# Fitting a Nanobody to a DUF2958 Protein

A loop tryptophan marks one part of the site studied here, on a DUF2958 domain-containing protein from Moraxella osloensis. The rest combines hydrophobic strand residues, polar loops and helical glutamates. The binder was a nanobody of 116 residues. All structures and changes in binding came from computation, not measurement.

Target sequence: MKNSAYVPPRQLNALTEEQKAKIDEIFDTMPKTYEQDGLGDEAVAHLHYMVETPNGYTCHWFITEKDMEEPQYQAFGLVRLHNWPSELGYISLVELCEIDSMKLDLDFKPTTLSQIYATYLNAA

Starting nanobody: EVQLVESGGGLVQAGGSLRLSCAASGSISRVDMMGWYRQAPGKQRVVVASIDFMGRINYSNSVKGRFTISRDNAKNTVYLQMNSLKPEDTAVYYCWLFMFDSDDYWGQGTQVTVSS

Co-folded model of the target and the binder:
Amino acid sequence: MKNSAYVPPRQLNALTEEQKAKIDEIFDTMPKTYEQDGLGDEAVAHLHYMVETPNGYTCHWFITEKDMEEPQYQAFGLVRLHNWPSELGYISLVELCEIDSMKLDLDFKPTTLSQIYATYLNAA
Amino acid sequence: EVQLVESGGGLVQAGGSLRLSCAASGSISRVDMMGWYRQAPGKQRVVVASIDFMGRINYSNSVKGRFTISRDNAKNTVYLQMNSLKPEDTAVYYCWLFMFDSDDYWGQGTQVTVSS
């Protein structure tokens, strides 16, 4: 697969050929940096990385745009680290995949930021 | 095991400043987040500030603009510069360290008391 660098190493060997092709298609078709400017919370996340720790902390990275260039040091998206307020910003997919417990959510479907706030991040 | 040692707490007049430090030692592979929580008498422990491995910083609304978190990665140390202190900032301040591949760790706390 051509985007193996952005799949957590622990998952890579367990991917089916269908899953590999789907991940490559997402990277091929997702917006690049700035292509969703002006959409606000209607911007669409296309990738979801997550960590779940033994103590039950969850951390989320929802990627709305890939970097204009390789390697993906400056992708863009929404970050939620445990119970901290979520924040938009640049995300290095290279650095995410250096985290041993990182998981790429293979069941994630394209989802707007507004929907993500309502479902994944709805903390009172 | 990981140990966190806080310092810099104490008694200060309202409007004053304090600088907290927290040094991490022990079996540390990579520090993914560091931060500060506080617990006022009779209240739950709440987040004050954090900084993650990408340098992202978050503050609670009650301290934003007055407190500044920073870290020295070479020393595995996090700092909290607390300016314009108010009596409602009175609490035990806990250092917090988090490693995605392991767990979180807490210091024993340092008392900050702001008199009016």

Residues are numbered sequentially along each chain, not by an antibody scheme. At the start, the binder's CDR1 touched target L81 and E98, CDR2 reached from target W84 to I99, and CDR3 met the regions around target Y57 and S101. Each design was made from, and compared with, the best so far, called the baseline.

## 1. D103K

Consider D103K, in the binder's CDR3. It was predicted to hurt binding, and it was not kept. The aspartate had rested against target N55 and hydrogen-bonded to it, whereas the lysine variant could not be placed reliably. A long, positive side chain was probably a poor substitute for a short hydrogen-bond acceptor.

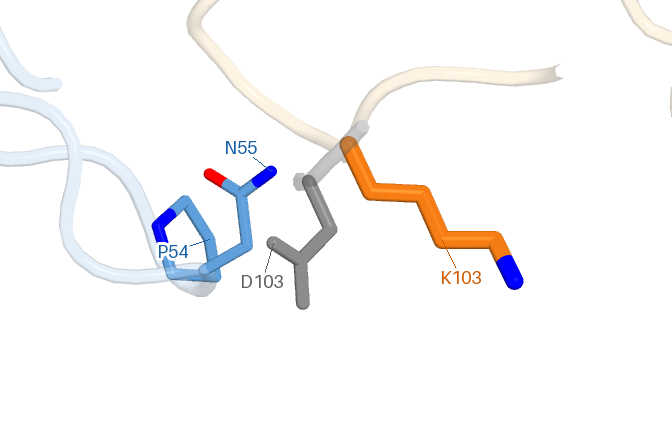
Binder mutation D103K near target P54 and N55, with the old side chain gray, the new one orange and target residues blue. These views use one predicted model apiece and draw its polar contacts as dashes; a bond that most other predictions lack is treated as absent in the text.

## 2. D52E

The D52E variant gained predicted affinity and became the baseline. Both acids packed against target L81 from CDR2. Elsewhere, binder F53 gained contact with target W61 and binder D103 formed a hydrogen bond to target T53, while binder D101 stopped packing on target D100. The extra methylene may have let the loops settle better, since the residue's own partner did not change.

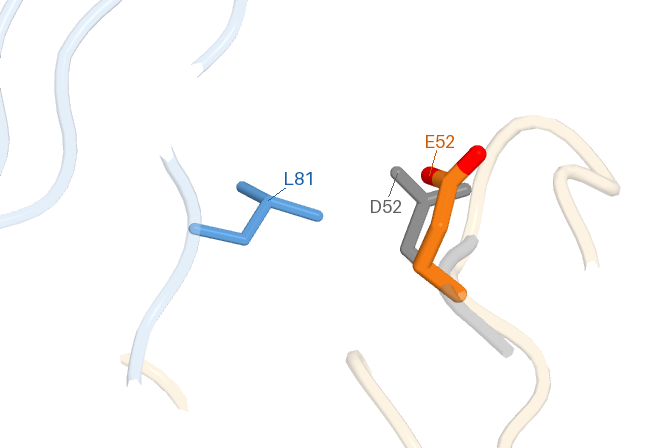
D52E beside target L81.

## 3. S50A

In the modelled complex, the S50A variant bound about as favorably as the baseline, which stayed in place. This CDR2 serine had both touched and hydrogen-bonded to target W84, and alanine kept only the packing. The bond apparently added little, as often happens when a polar group must give up water to form one.

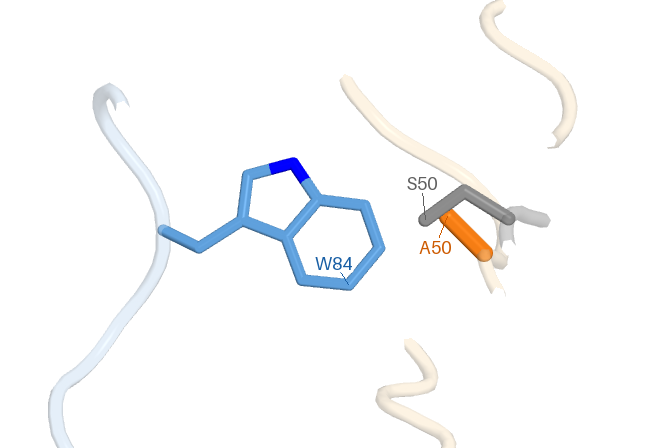
S50A beside target W84.

## 4. F98D and D101S

Next came two CDR3 mutations, F98D and D101S. Together they were predicted to hurt binding severely. Binder F98 had lain against target T53 and H82. Binder D101 had hydrogen-bonded to the side chain and backbone of target S101, despite the like charge of target D100 nearby. No trustworthy pose emerged for the variant. Either a charge at a packing position or the loss of an acceptor could have been responsible.

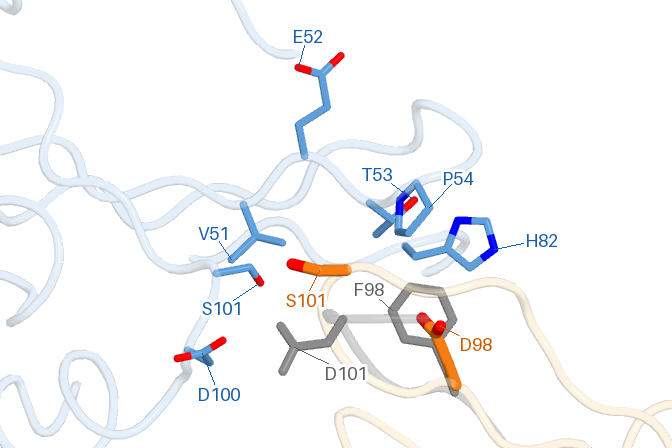
F98D and D101S laid onto the earlier design's pose, near target T53, H82, D100 and S101.

## 5. F100S

The F100S variant lost a great deal of predicted affinity, and its position on the target was uncertain. The CDR3 phenylalanine had covered target V51, C59, W61 and I99. Serine is small and polar, so it would likely leave this hydrophobic patch unfilled.

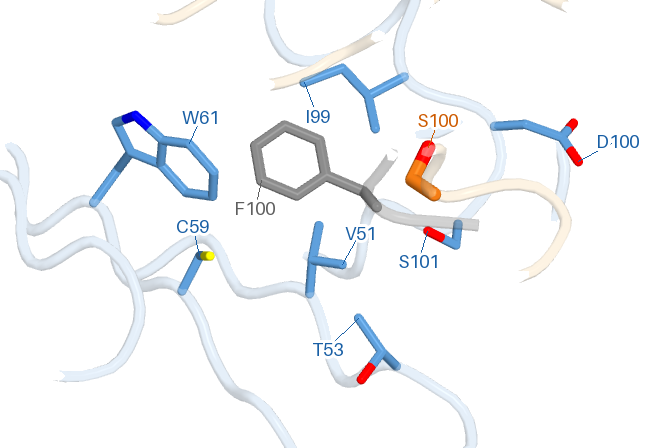
F100S near target V51, C59, W61 and I99.

## 6. F98W and S102I

In the model, the variant carrying F98W and S102I bound less favorably than the baseline. The tryptophan kept target T53 and exchanged H82 for Y57 and C59. Binder S102 had grazed target P54, but isoleucine found no stable partner. Binder D103 lost its hydrogen bonds to target T53 and the N55 backbone, although binder D101 and D104 gained bonds. Added bulk may have displaced CDR3, but neither mutation could be blamed alone.

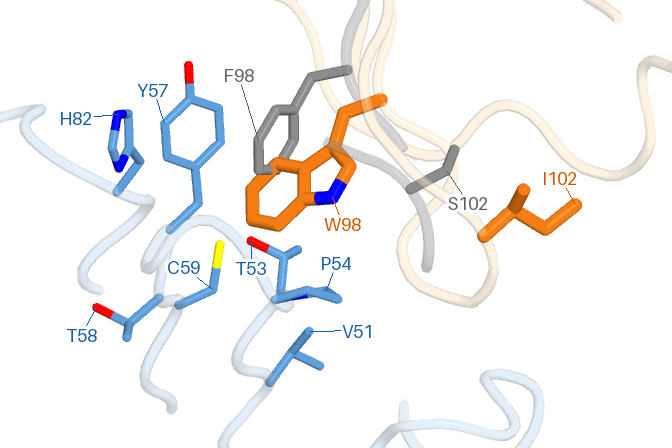
F98W and S102I near target T53, P54, Y57, C59 and H82.

## 7. R30W

Turn now to R30W, in CDR1. It was predicted to weaken binding greatly. The arginine had formed a salt bridge with target E98, and the tryptophan variant had no dependable pose. An uncharged ring cannot replace that pairing, which suggested that this acidic helix favored a positive partner here.

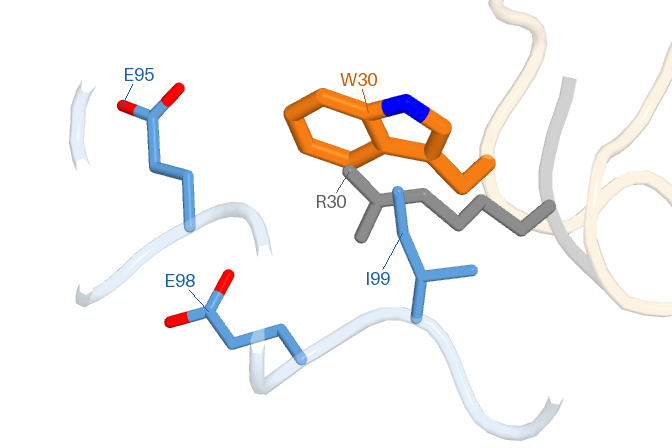
R30W near target E95, E98 and I99.

## 8. W96I

The W96I variant suffered a large loss of predicted affinity. At the base of CDR3, the tryptophan had touched target H82, while isoleucine touched W84. Binder Y37 and R56 gained packing, but binder M33, F53 and M54 lost their respective contacts with target L81, W61 and L96. Such scattered changes suggested that the large ring helped set the binder's overall fit.

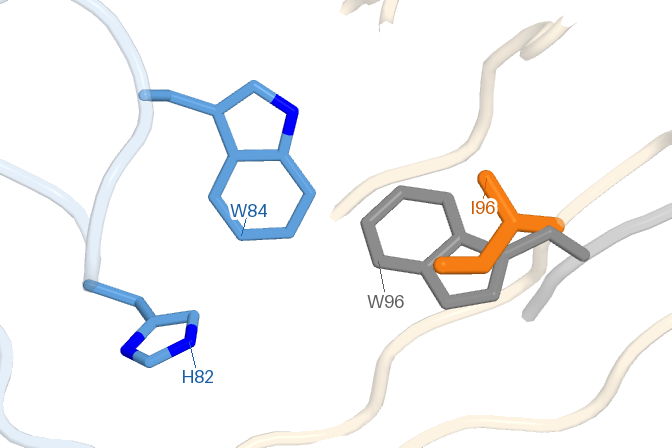
W96I near target H82 and W84.

## 9. S50A and M54Q

With S50A and M54Q together in CDR2, the modelled binder bound more favorably, and both mutations entered the baseline. Alanine again kept the packing on target W84 without the hydrogen bond. Methionine had lain across target I91, S92, E95 and L96, whereas glutamine hydrogen-bonded to E95 and the S92 backbone. Binder R56 also gained contact with target V79.

Because S50A alone had been neutral, M54Q was the likelier source of the gain. Its amide apparently satisfied polar groups that methionine had merely covered.

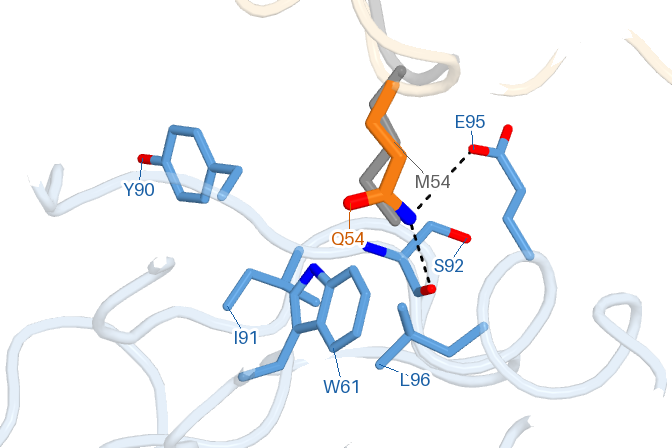
M54Q near target I91, S92, E95 and L96.

## 10. W96F

Consider W96F, in CDR3. It was predicted to hurt binding. In this baseline the tryptophan had no persistent target contact, yet phenylalanine reached target W84, as isoleucine had. Binder Y37, V47 and N58 gained contacts around target W84 and P85. Binder E52 lost target W84, F98 lost target T53, and D103 lost its bond to the target N55 backbone. A smaller residue again seemed to shift the fit unfavorably.

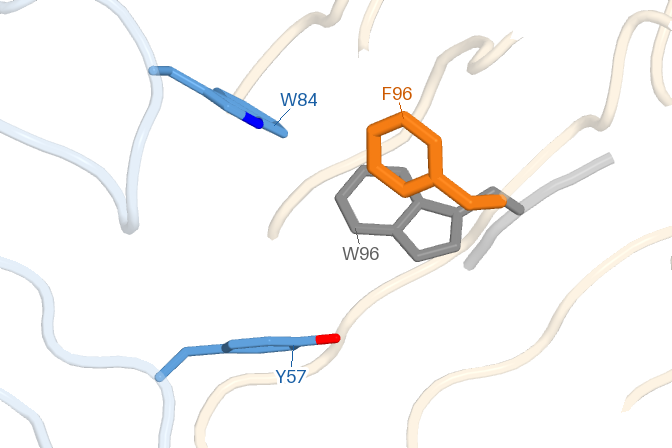
W96F near target Y57 and W84.

## 11. R56S

The R56S variant lost predicted affinity. The CDR2 arginine had stretched over target V79 and E87 and hydrogen-bonded to the Y90 backbone. Serine, presumably too short, held none of these contacts. Binder Q54 and D101 also lost bonds to target E95 and the S101 backbone, respectively, and new contacts with target H82 and W84 did not compensate.

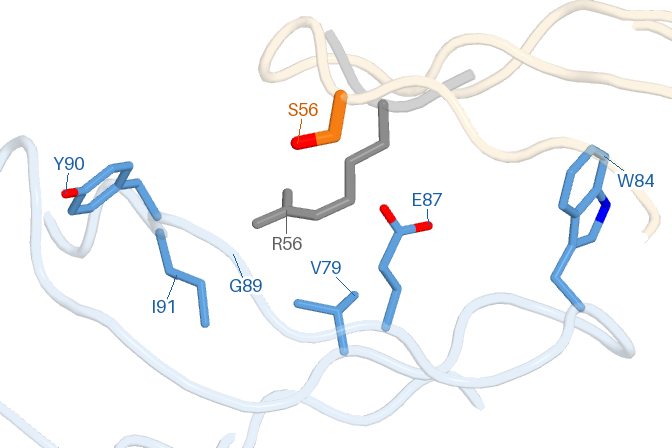
R56S near target V79, E87 and Y90.

## 12. F98L

In the computed complex, the F98L variant bound more favorably, and it became the baseline. Phenylalanine had packed on target T53 and Y57, while leucine kept only Y57. Binder M33 lost target L81, but binder W96 gained a hydrogen bond to target Y57, R56 a salt bridge with target E87, and R30 contact with target I99. A smaller hydrophobic residue in CDR3 may have allowed the rest of the interface to seat better.

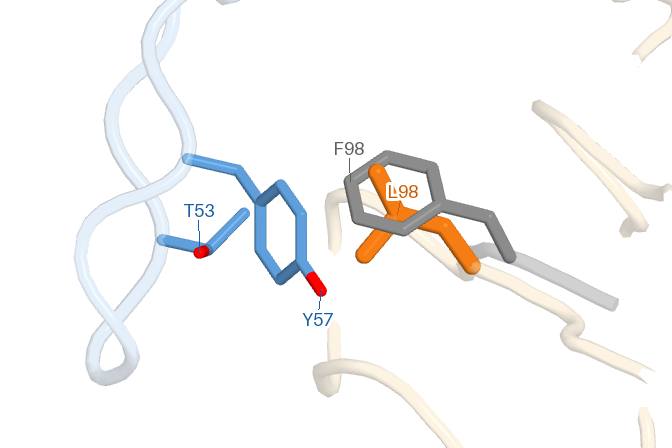
F98L near target T53 and Y57.

## 13. D104N

Next was D104N, in CDR3. It was predicted to hurt binding badly. Aspartate had hydrogen-bonded to target N55 and Y57 and packed on the tyrosine, but asparagine only brushed N55. Binder W96 lost its bond to target Y57, and binder D103 lost target T53 and P54. The two side chains are similar in shape, so this network probably depended on the carboxylate's charge and paired acceptor oxygens.

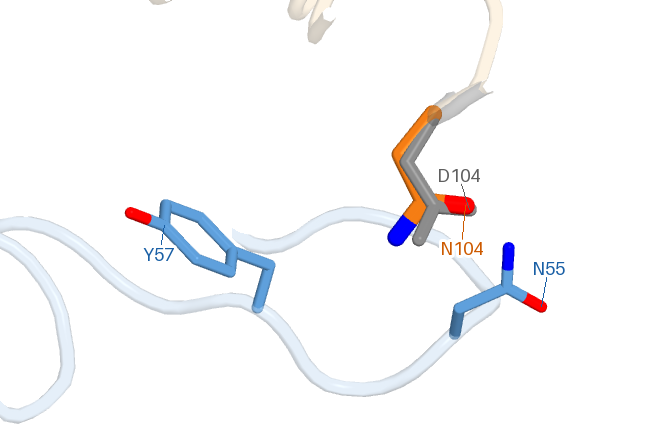
D104N near target N55 and Y57.

## 14. F100L

The F100L variant lost predicted affinity. Leucine retained target V51 and I99 and the backbone hydrogen bond to target S101, but no longer reached C59 or W61. Small packing gains by binder M33 and Q54 did not make up the difference. Together with the serine result, this suggested that the patch needed a ring's breadth as well as hydrophobicity.

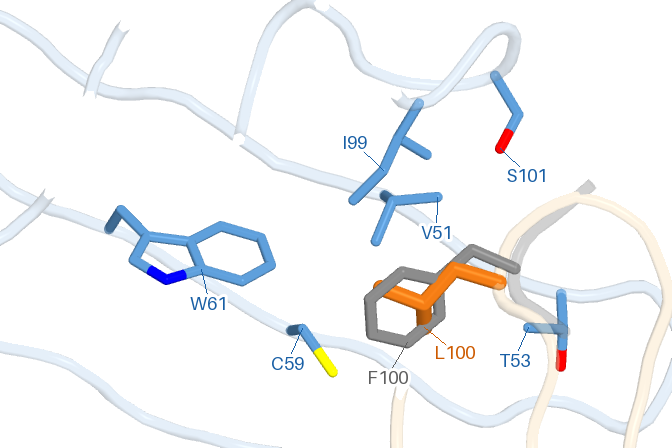
F100L near target V51, C59, W61, I99 and S101.

## 15. D103N

In the model, the D103N variant bound far less favorably than the baseline and could not be positioned with confidence. The aspartate had packed on target P54 and N55 and hydrogen-bonded to T53 and to both the side chain and backbone of N55. With lysine and asparagine both faring poorly, this target loop appeared to favor a carboxylate.

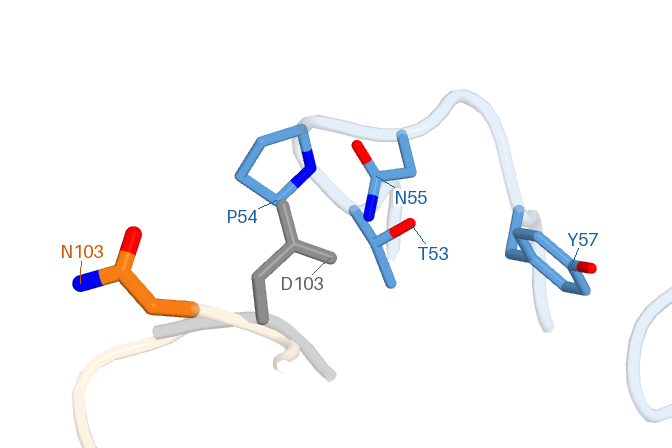
D103N near target T53, P54 and N55.

## 16. Q54R

Take Q54R, in CDR2. It was predicted to weaken binding. Arginine formed a salt bridge with target E95 but gave up glutamine's hydrogen bond to the S92 backbone. The neighboring binder F53 also lost its packing on target W61, E95 and I99. The longer side chain probably disturbed more than its charge pairing repaid.

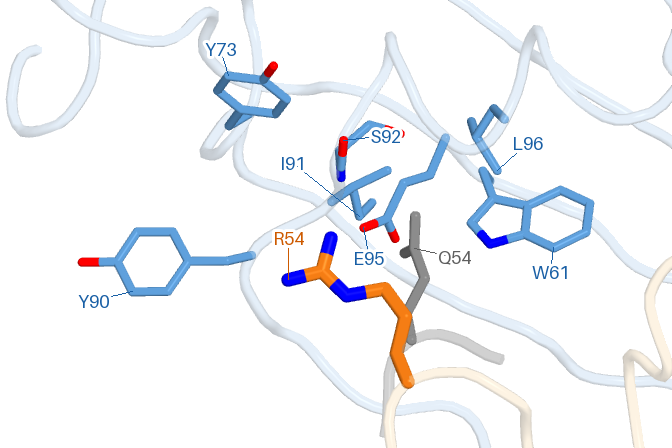
Q54R near target W61, S92 and E95.

## 17. D101E and S102D

The variant with D101E and S102D in CDR3 lost predicted affinity. Glutamate kept the hydrogen bonds to target D100 and S101, but its packing moved from target I99 to S101. Position 102 still only skimmed target P54. Binder F100 lost its backbone bond to target S101, and binder D103 lost contact with target P54. Either the longer acid or the added charge may have unsettled the loop.

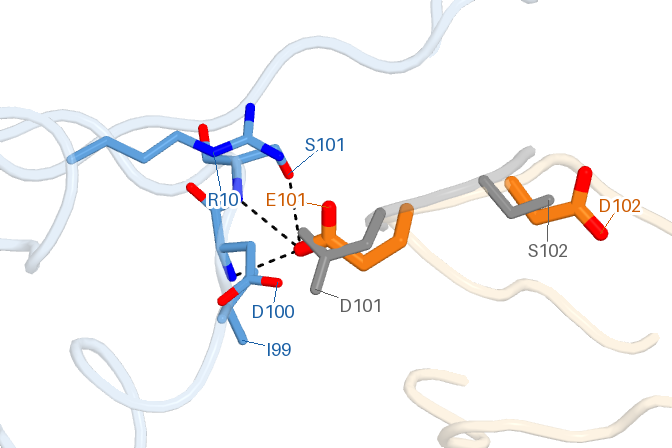
D101E and S102D near target I99, D100 and S101.

## 18. M33I

In the modelled complex, the M33I variant bound less favorably than the baseline. Both CDR1 side chains packed on target W84, and nothing changed elsewhere, so the contacts did not explain the loss.

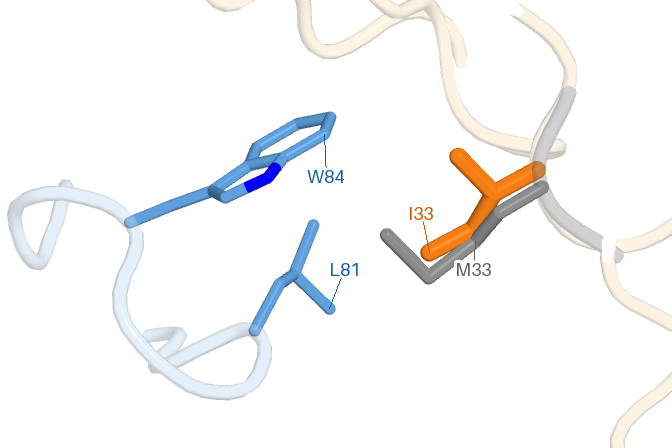
M33I near target L81 and W84.

## 19. D101E and S102R

Consider D101E paired with S102R. The combination was predicted to hurt binding. Glutamate gained a salt bridge with target R10 but lost target I99 and the bond to the S101 side chain. Arginine made only glancing contact with target P54. Binder E52 lost target W84, Q54 lost its bond to target E95, and F100 again lost its backbone bond to target S101. Two losses with opposite charges at position 102 cast suspicion on D101E, though it was never tested alone.

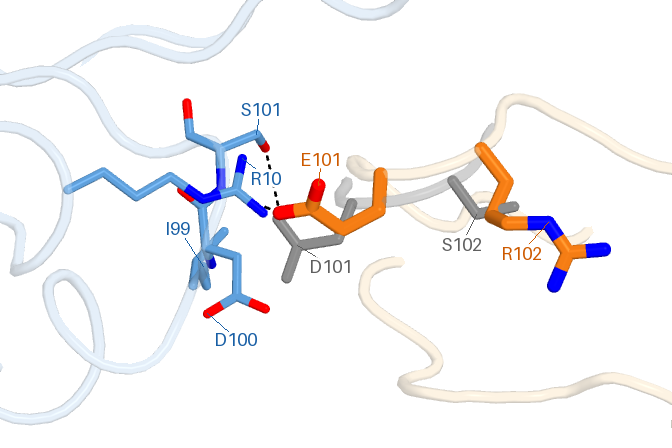
D101E and S102R near target R10, I99, D100 and S101.

## What the target favors

The best design was that of step 12, carrying S50A, D52E, M54Q and F98L. It was predicted to bind far better than the starting nanobody, with a confidently modelled interface.

Final nanobody: EVQLVESGGGLVQAGGSLRLSCAASGSISRVDMMGWYRQAPGKQRVVVAAIEFQGRINYSNSVKGRFTISRDNAKNTVYLQMNSLKPEDTAVYYCWLLMFDSDDYWGQGTQVTVSS

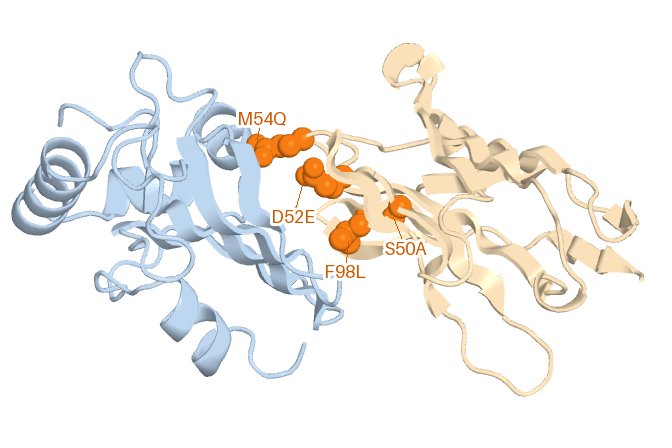
The final complex, with the target pale blue, the binder pale orange and the side chains that differ from the start as orange spheres.

In CDR3, the predictions favored an aromatic ring at binder position 100, over target V51, C59, W61 and I99, and aspartates at 103 and 104, facing target T53, N55 and Y57. Beside target Y57, they favored a compact hydrophobic leucine at 98 and tryptophan at 96. Aspartate at 101 suited the loop around target S101, though that evidence came only from double mutations.

Elsewhere, they favored arginines at binder positions 30 and 56, opposite target E98 and E87, and a neutral glutamine at 54, bonding to target S92 and E95. Around target L81 and W84, they preferred glutamate at 52 and methionine at 33, with either alanine or serine at 50.

The predictions argued against turning the aspartates at 103 and 104 into amides, shrinking residues 96 or 100, and removing either arginine. They also argued against pursuing a salt bridge at the expense of neighboring packing and hydrogen bonds.